Scientist: The target is a Holliday junction resolvase from Bacilli, with this sequence: MIELTIPGDYHGQGRPRTVTNKFTHKTSTYNPNAKEKKDMQKLIRFMTHEKPFRGAISVNLTIYRKMQNSLSKKEREAKEKGIIRPTVKPDLDNKIKLILDAMNGIVWEDDNQIVELNAKEFYSDDPRIEAKIFELDEVIP

The starting minibinder is: MVIVAHIIKLKNGDLLIVSFRNPEGDVKAARDAMEEIKELAEKGLLDSSLVNSPKFIEPLRKIAKKYGLEADFMVKKDGEKIYLNQ

A model of the two together, with the target as the first chain:
């Protein structure tokens, strides 16, 4: 079983951008979300140091979105209690895609191993991702 | 094998990345060790300005040893990653 907590408020979407190197005059294209993914991959490799799972896995994600600074006391309290949930962009499915893409080939060999996937999003003053990953045949009573 | 890994925000805004590994599969030991590190950070007893001094890593290594855990530590300071080998 692997338990990870990754701080940050991740977006999970971006558009390819074209940049020109001022010294070489070469043009390249990059996706800003590729940076988020690469940064997350480096952390996950550091944090796990293990061979990828090869069996059927359960993936459980809880994503905490940054809470706005200028909220009424009542609204802040409702968001803290999980009564008010995020229903704004970036979408939850884009964040899930980013997280799974960052774990693919590091925590597991292939996304087809995922037989259970649960994801929830809340507001928090401590924006982060909490992930629990385990093989379903790993626990023997 | 159980892995419990967390990124802890220090008082000065630097990030401490902690990965505890327990070959024996005891997740409670790894969670308890992580809570001790969180307490040190909350009390301001983890000063990352000292990241290159043994004074910074010694309390972290003591906690890992206390719980019988393999551990890796890294500090992210001003965009730089500083690996603290155990």
């Amino acid at each position: 079983m692997i338990e990870l907590t990754i701080p940050g408020d991740y977006h999970g979407q971006g558009r390819p951008r074209t940049v020109t190197n001022k010294f070489t005059h070469k043009t390249s294209t990059y996706n800003p979300n590729a940076k988020e993914k690469k940064d997350m991959q480096k952390l996950i490799r550091f944090m796990t140091h293990e061979k990828p799972f090869r069996g059927a896995i359960s993936v459980n994600l809880t994503i905490y979105r940054k809470m706005q600074n200028s909220l009424s006391k009542k609204e802040r309290e409702a968001k803290e209690k999980g009564i008010i949930r995020p229903t704004v962009k970036p979408d939850l499915d884009n964040k899930i895609k980013l997280i799974l893409d960052a774990m693919n080939g590091i925590v597991w060999e292939d996304d087809n191993q995922i037989v259970e996937l649960n994801a929830k999003e809340f507001y928090s003053d401590d924006p982060r991702i909490e992930a629990k990953i385990f093989e379903l045949d790993e626990v023997i009573p | 094998m159980v892995i419990v890994a967390h990124i802890i925000k220090l008082k000065n805004g630097d990030l401490l990345i902690v990965s505890f590994r327990n070959p024996e599969g005891d997740v409670k030991a790894a969670r308890d060790a992580m809570e001790e590190i969180k307490e040190l950070a909350e009390k301001g007893l983890l000063d990352s300005s000292l990241v290159n001094s043994p004074k910074f890593i010694e309390p972290l290594r003591k906690i890992a040893k206390k719980y019988g855990l393999e551990a890796d530590f890294m500090v992210k300071k001003d965009g730089e990653k500083i690996y603290l080998n155990q």

Colleague: Every structure here is modelled, and every binding outcome is predicted from it rather than measured.

Scientist: The first variant combines V4Y and I17M in the binder. How does it fare?

Colleague: It ranks lower than the start, which remains the running best. Val4, on the binder's first strand, rests against target Glu3, while Ile17, on the second, meets Phe46 and Met47 of a target helix. The variant cannot be placed reliably on the target, and neither edit can be blamed alone.

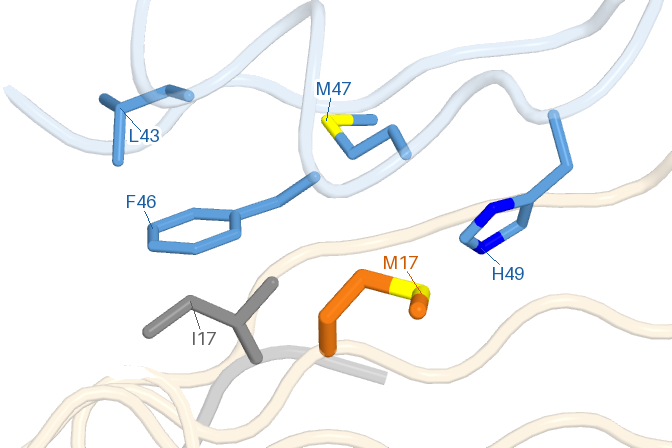
I17M is shown near target Leu43, Phe46, Met47 and His49, with the old side chain gray, the new one orange and target residues blue. Only one of the repeated predictions is pictured each time, with dashes for its possible hydrogen bonds; the text counts only contacts that most of the models share.

Scientist: What about A5M, on the first strand?

Colleague: Predicted binding is reduced. Binder Ala5 forms backbone hydrogen bonds with target Glu3 and Thr5, pairing strand with strand, and lies against target Met47. With methionine, no dependable arrangement emerges. A long side chain may not fit where the backbones come so close.

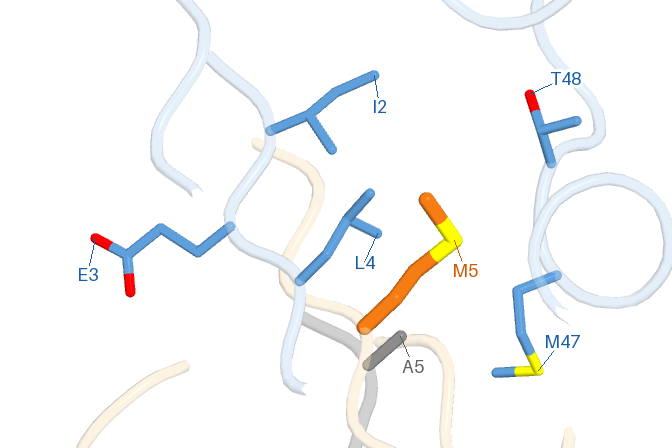
A5M is shown with target Ile2, Glu3, Leu4, Met47 and Thr48.

Scientist: And M74L, on the third strand?

Colleague: It is predicted to be tolerated, ranking about level with the start, so Met74 stays. Both methionine and leucine lean on target Phe46, which suggests that either nonpolar side chain can cover this part of the ring.

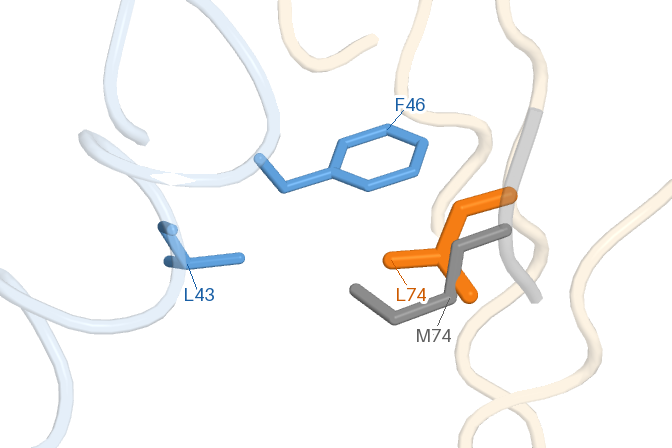
M74L appears beside target Leu43 and Phe46.

Scientist: What does I17F do?

Colleague: Predicted binding is essentially unchanged, and the edit is not kept. Phenylalanine retains the contact with target Phe46 but trades target Met47 for Leu43. Elsewhere, binder Asp72 settles against target His49, while binder Ile7 loses its backbone hydrogen bond to target Thr5. The gains and losses may roughly cancel.

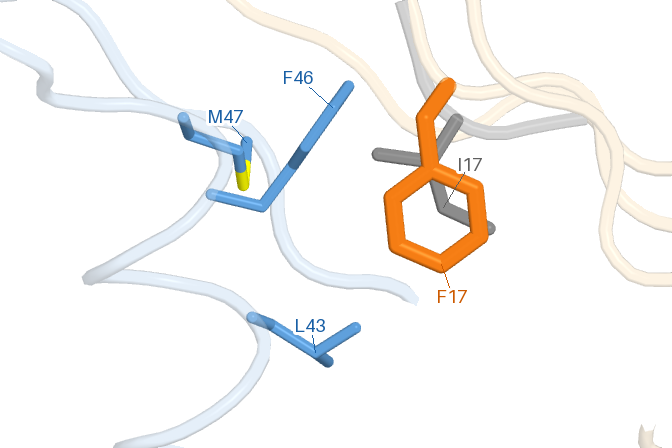
I17F is drawn with target Leu43, Phe46 and Met47.

Scientist: How does R31K, in the binder's first helix, compare?

Colleague: It is predicted to impair binding. Arg31 forms a salt bridge with target Glu3, despite lying near the positive charge of target Lys132. Lysine keeps the charge, but the variant's placement is uncertain. Arginine's longer reach and broader hydrogen-bonding group may be what this bridge needs.

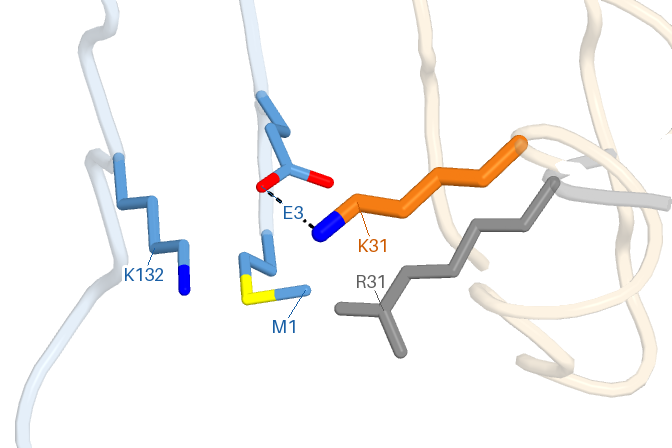
R31K is shown with target Met1, Glu3 and Lys132.

Scientist: What happens with K81Y, on the fourth strand?

Colleague: It ranks far higher and becomes the running best. Lys81 only grazes target Lys42, whereas tyrosine lies against both Lys42 and Leu43 on the target helix. Binder Ile17 also gains contact with that leucine. The ring plausibly covers the leucine and the hydrocarbon stem of the target's lysine, and removing a positive charge near another may help too.

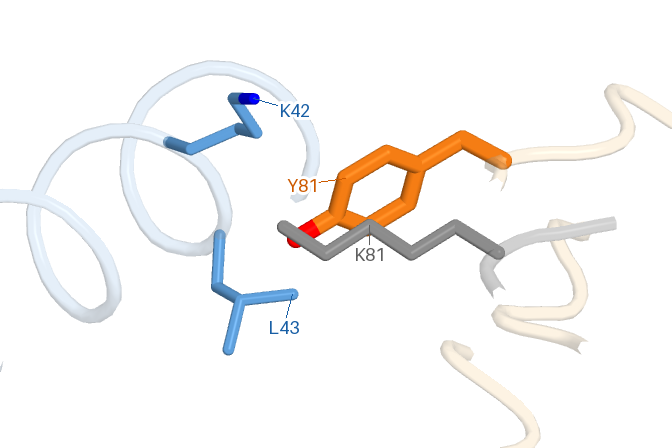
K81Y appears beside target Lys42 and Leu43.

Scientist: With Tyr81 in place, what do D72L and F73L do on the third strand?

Colleague: Predicted binding is improved, and both edits are carried forward. Asp72 touches target Phe46, while Leu72 rests against both Phe46 and His49. Binder position 73 only skims Phe46 with either side chain. Binder Arg21 also gains a hydrogen bond to the backbone of target Thr48. Leucine seems a good match for two target rings, but the edits come together, so neither can take the credit.

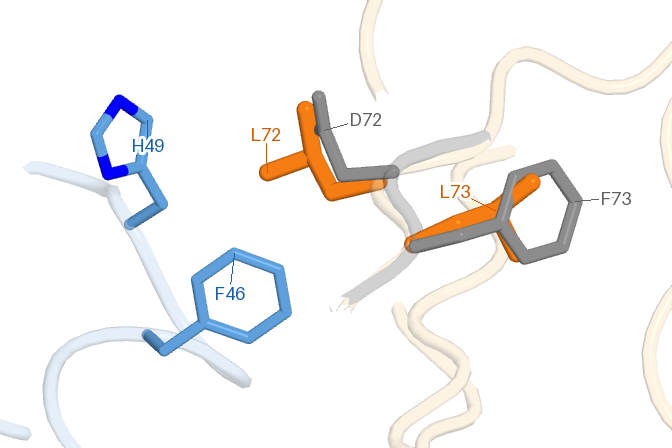
D72L and F73L are drawn with target Phe46 and His49.

Scientist: How about A5F together with I17Y?

Colleague: The pair is predicted to be severely damaging. In the running best, Ala5 sits in the strand pairing and touches target Met47, while Ile17 meets target Leu43, Phe46 and Met47. The variant has no trustworthy modelled complex. Two bulky rings might crowd the same methionine, though their separate effects are unknown.

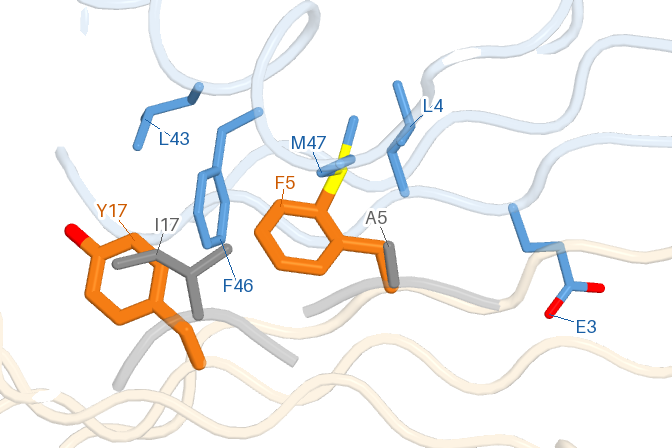
A5F and I17Y are shown with target Glu3, Leu4, Leu43, Phe46 and Met47.

Scientist: What comes of S19R, on the second strand?

Colleague: It ranks far lower. Ser19 touches target Met47 and hydrogen-bonds to its backbone. Arginine still touches Met47 but bonds to the backbone of target Thr48 instead. Binder Arg21 loses both its own bond there and its salt bridge with target Glu50, and target His49 gains contact with binder Ile3 while losing Leu72. The long newcomer probably competes with Arg21, where serine leaves it room.

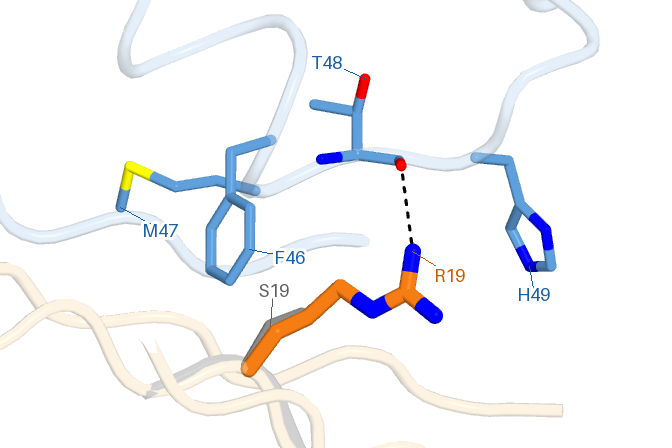
S19R appears with target Phe46, Met47, Thr48 and His49.

Scientist: And M1V with V2I, at the binder's amino terminus?

Colleague: Together they are predicted to impair binding. Valine at position 1 preserves the backbone hydrogen bond with target Met1, and Ile2 makes fuller contact with that residue than Val2 does. These contacts do not explain the drop.

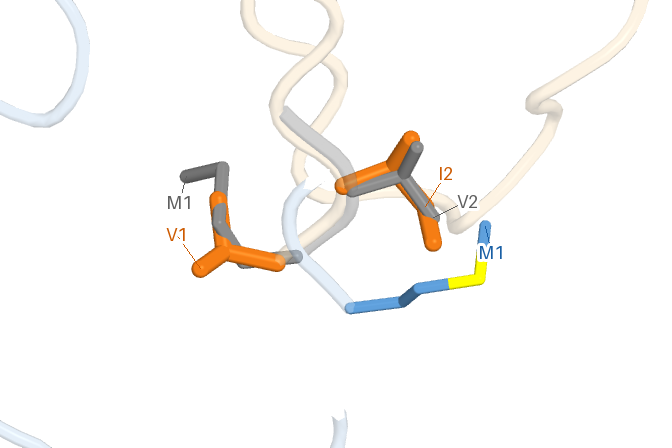
M1V and V2I are drawn beside target Met1.

Scientist: What is the effect of Y81Q?

Colleague: Predicted binding is reduced. Tyrosine covers target Lys42 and Leu43, but glutamine finds no consistent partner on the target. A flexible, polar side chain seems a poor substitute for the ring's broad surface.

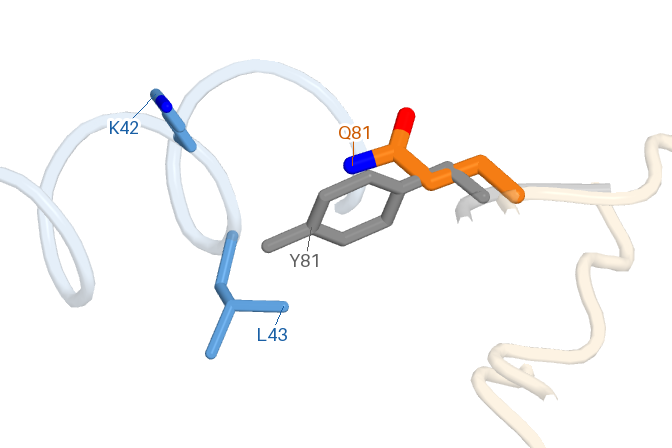
Y81Q is shown with target Lys42 and Leu43.

Scientist: How does I17Q fare?

Colleague: This variant ranks far lower than the running best. Glutamine still touches target Phe46 and Met47, but replaces isoleucine's nonpolar contact with target Leu43 by a hydrogen bond to its backbone. Binder Ile7 also loses contact with target Ile6. One hydrogen bond probably cannot repay the cost of taking an amide out of water and into a greasy patch, which fits the tolerance for phenylalanine here.

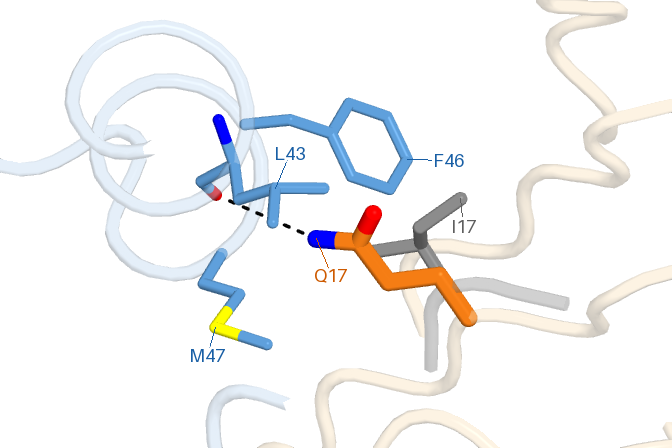
I17Q appears with target Leu43, Phe46 and Met47.

Scientist: What about Y81I?

Colleague: It is predicted to be damaging, so Tyr81 stays. Isoleucine touches target Phe46 instead of Lys42 and Leu43. Binder Ile7, Ile17 and Ser19 also stop resting against target Ile6, Leu43 and Met47, respectively. Since tyrosine outranks lysine, glutamine and isoleucine, its shape and reach appear to matter beyond simple hydrophobicity.

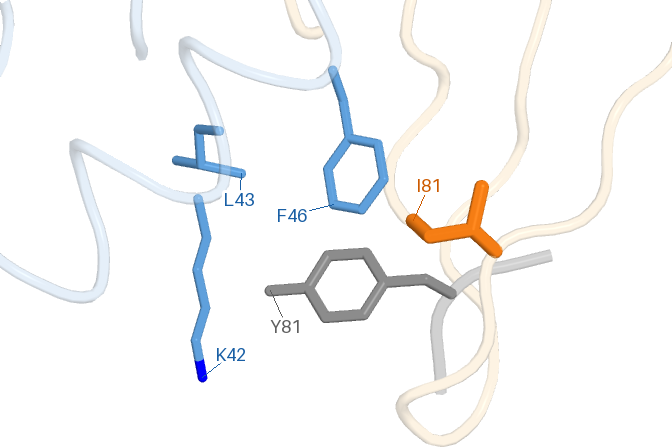
Y81I is drawn with target Lys42, Leu43 and Phe46.

Scientist: What if A5T is combined with Y83R, on the fourth strand?

Colleague: Predicted binding is sharply reduced. Threonine keeps alanine's strand pairing and contact with target Met47, and adds a contact with target Leu4 and a hydrogen bond to the Met47 backbone. Tyr83 lies against target Phe46, whereas arginine has no lasting contact with the target. Binder Ile7, Ile17 and Ser19 lose the same contacts as with Y81I. Losing the ring, crowding position 5, or both could be responsible.

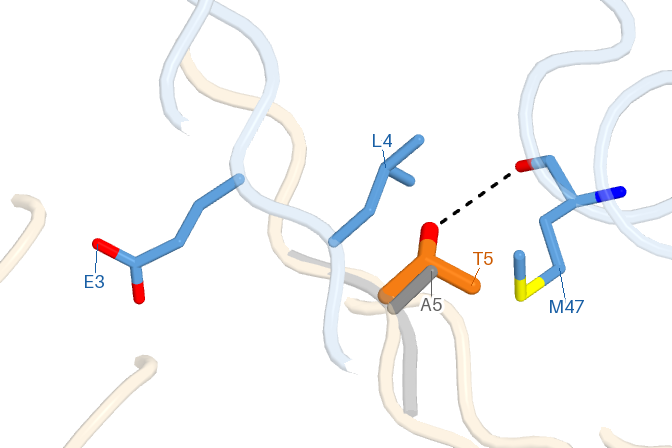
A5T is shown with target Glu3, Leu4 and Met47.

Scientist: What does I7P do on the first strand?

Colleague: It is predicted to be advantageous and joins the running best. Ile7 makes a backbone hydrogen bond with target Thr5 and touches target Ile6, Pro7, Leu43 and Met47. Proline, which has no backbone amide hydrogen, loses that bond and sits against target Thr5 and Pro7. Binder His6 gains a hydrogen bond to target Glu3 and contact with target Leu4, and binder Leu15 reaches target Pro7, although binder Ile17 loses target Leu43. Proline's rigid backbone may position its neighbours well enough to outweigh the losses.

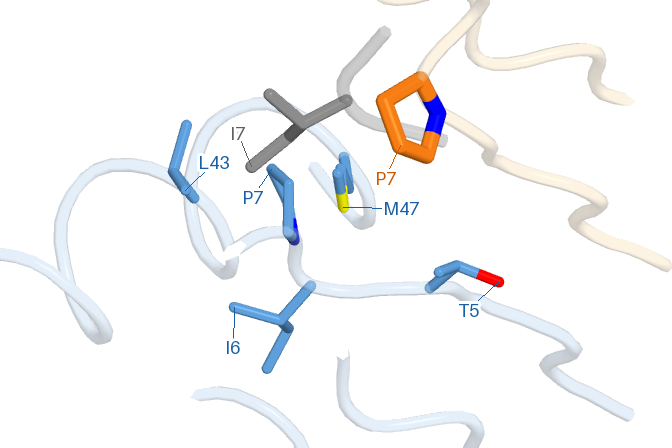
I7P appears with target Thr5, Ile6, Pro7, Leu43 and Met47.

Scientist: And H6Y, next to that proline?

Colleague: It ranks lower. His6 hydrogen-bonds to target Glu3 and Thr5 and lies against target Leu4 and Thr5. Tyrosine keeps only the surface contact with Thr5, while binder Ala5 picks up Leu4. Histidine's compact ring, with its two nitrogens, likely suits these polar partners better.

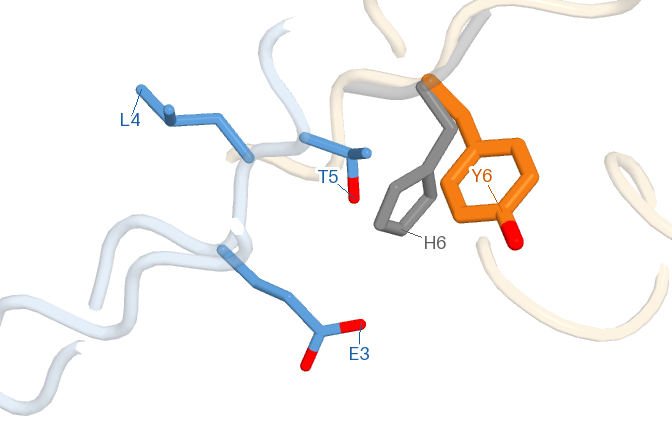
H6Y is drawn with target Glu3, Leu4 and Thr5.

Scientist: Which design is best overall?

Colleague: The one carrying K81Y, D72L, F73L and I7P. It ranks far higher than the start, and its interface is predicted with confidence.

Its sequence is: MVIVAHPIKLKNGDLLIVSFRNPEGDVKAARDAMEEIKELAEKGLLDSSLVNSPKFIEPLRKIAKKYGLEALLMVKKDGEYIYLNQ

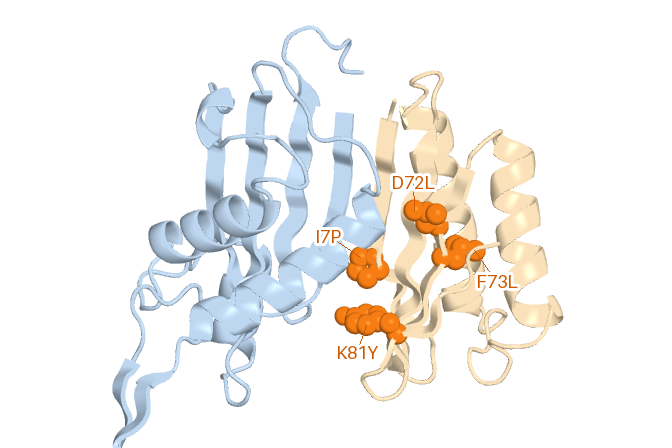
The whole final complex is shown with the target pale blue, the binder pale orange and side chains that differ from the start as orange spheres.

Scientist: So what does this target want from a binder?

Colleague: The predictions favor a binder that pairs with the target's first strand and covers the neighbouring helix. Binder Met1, Ile3 and Ala5 supply the backbone hydrogen bonds. Histidine is favored at position 6 for bonding to target Glu3 and Thr5, proline at 7, and arginine at 31 for the salt bridge to target Glu3.

Over the helix, they favor nonpolar and aromatic side chains. Binder Ile17, Leu72, Met74 and Tyr83 surround target Phe46, with phenylalanine tolerated at 17 and leucine at 74. Tyrosine at 81, against target Lys42 and Leu43, gives the largest predicted gain. A small serine at binder position 19 bonds to the target backbone and appears to leave binder Arg21 free to reach target Thr48 and Glu50.

The predictions argue against glutamine at 17, arginine at 19, tyrosine at 6, lysine at 31 and giving up the ring at 81. They also favor keeping alanine at 5: every variant that enlarges it ranks lower, though only A5M tests that alone.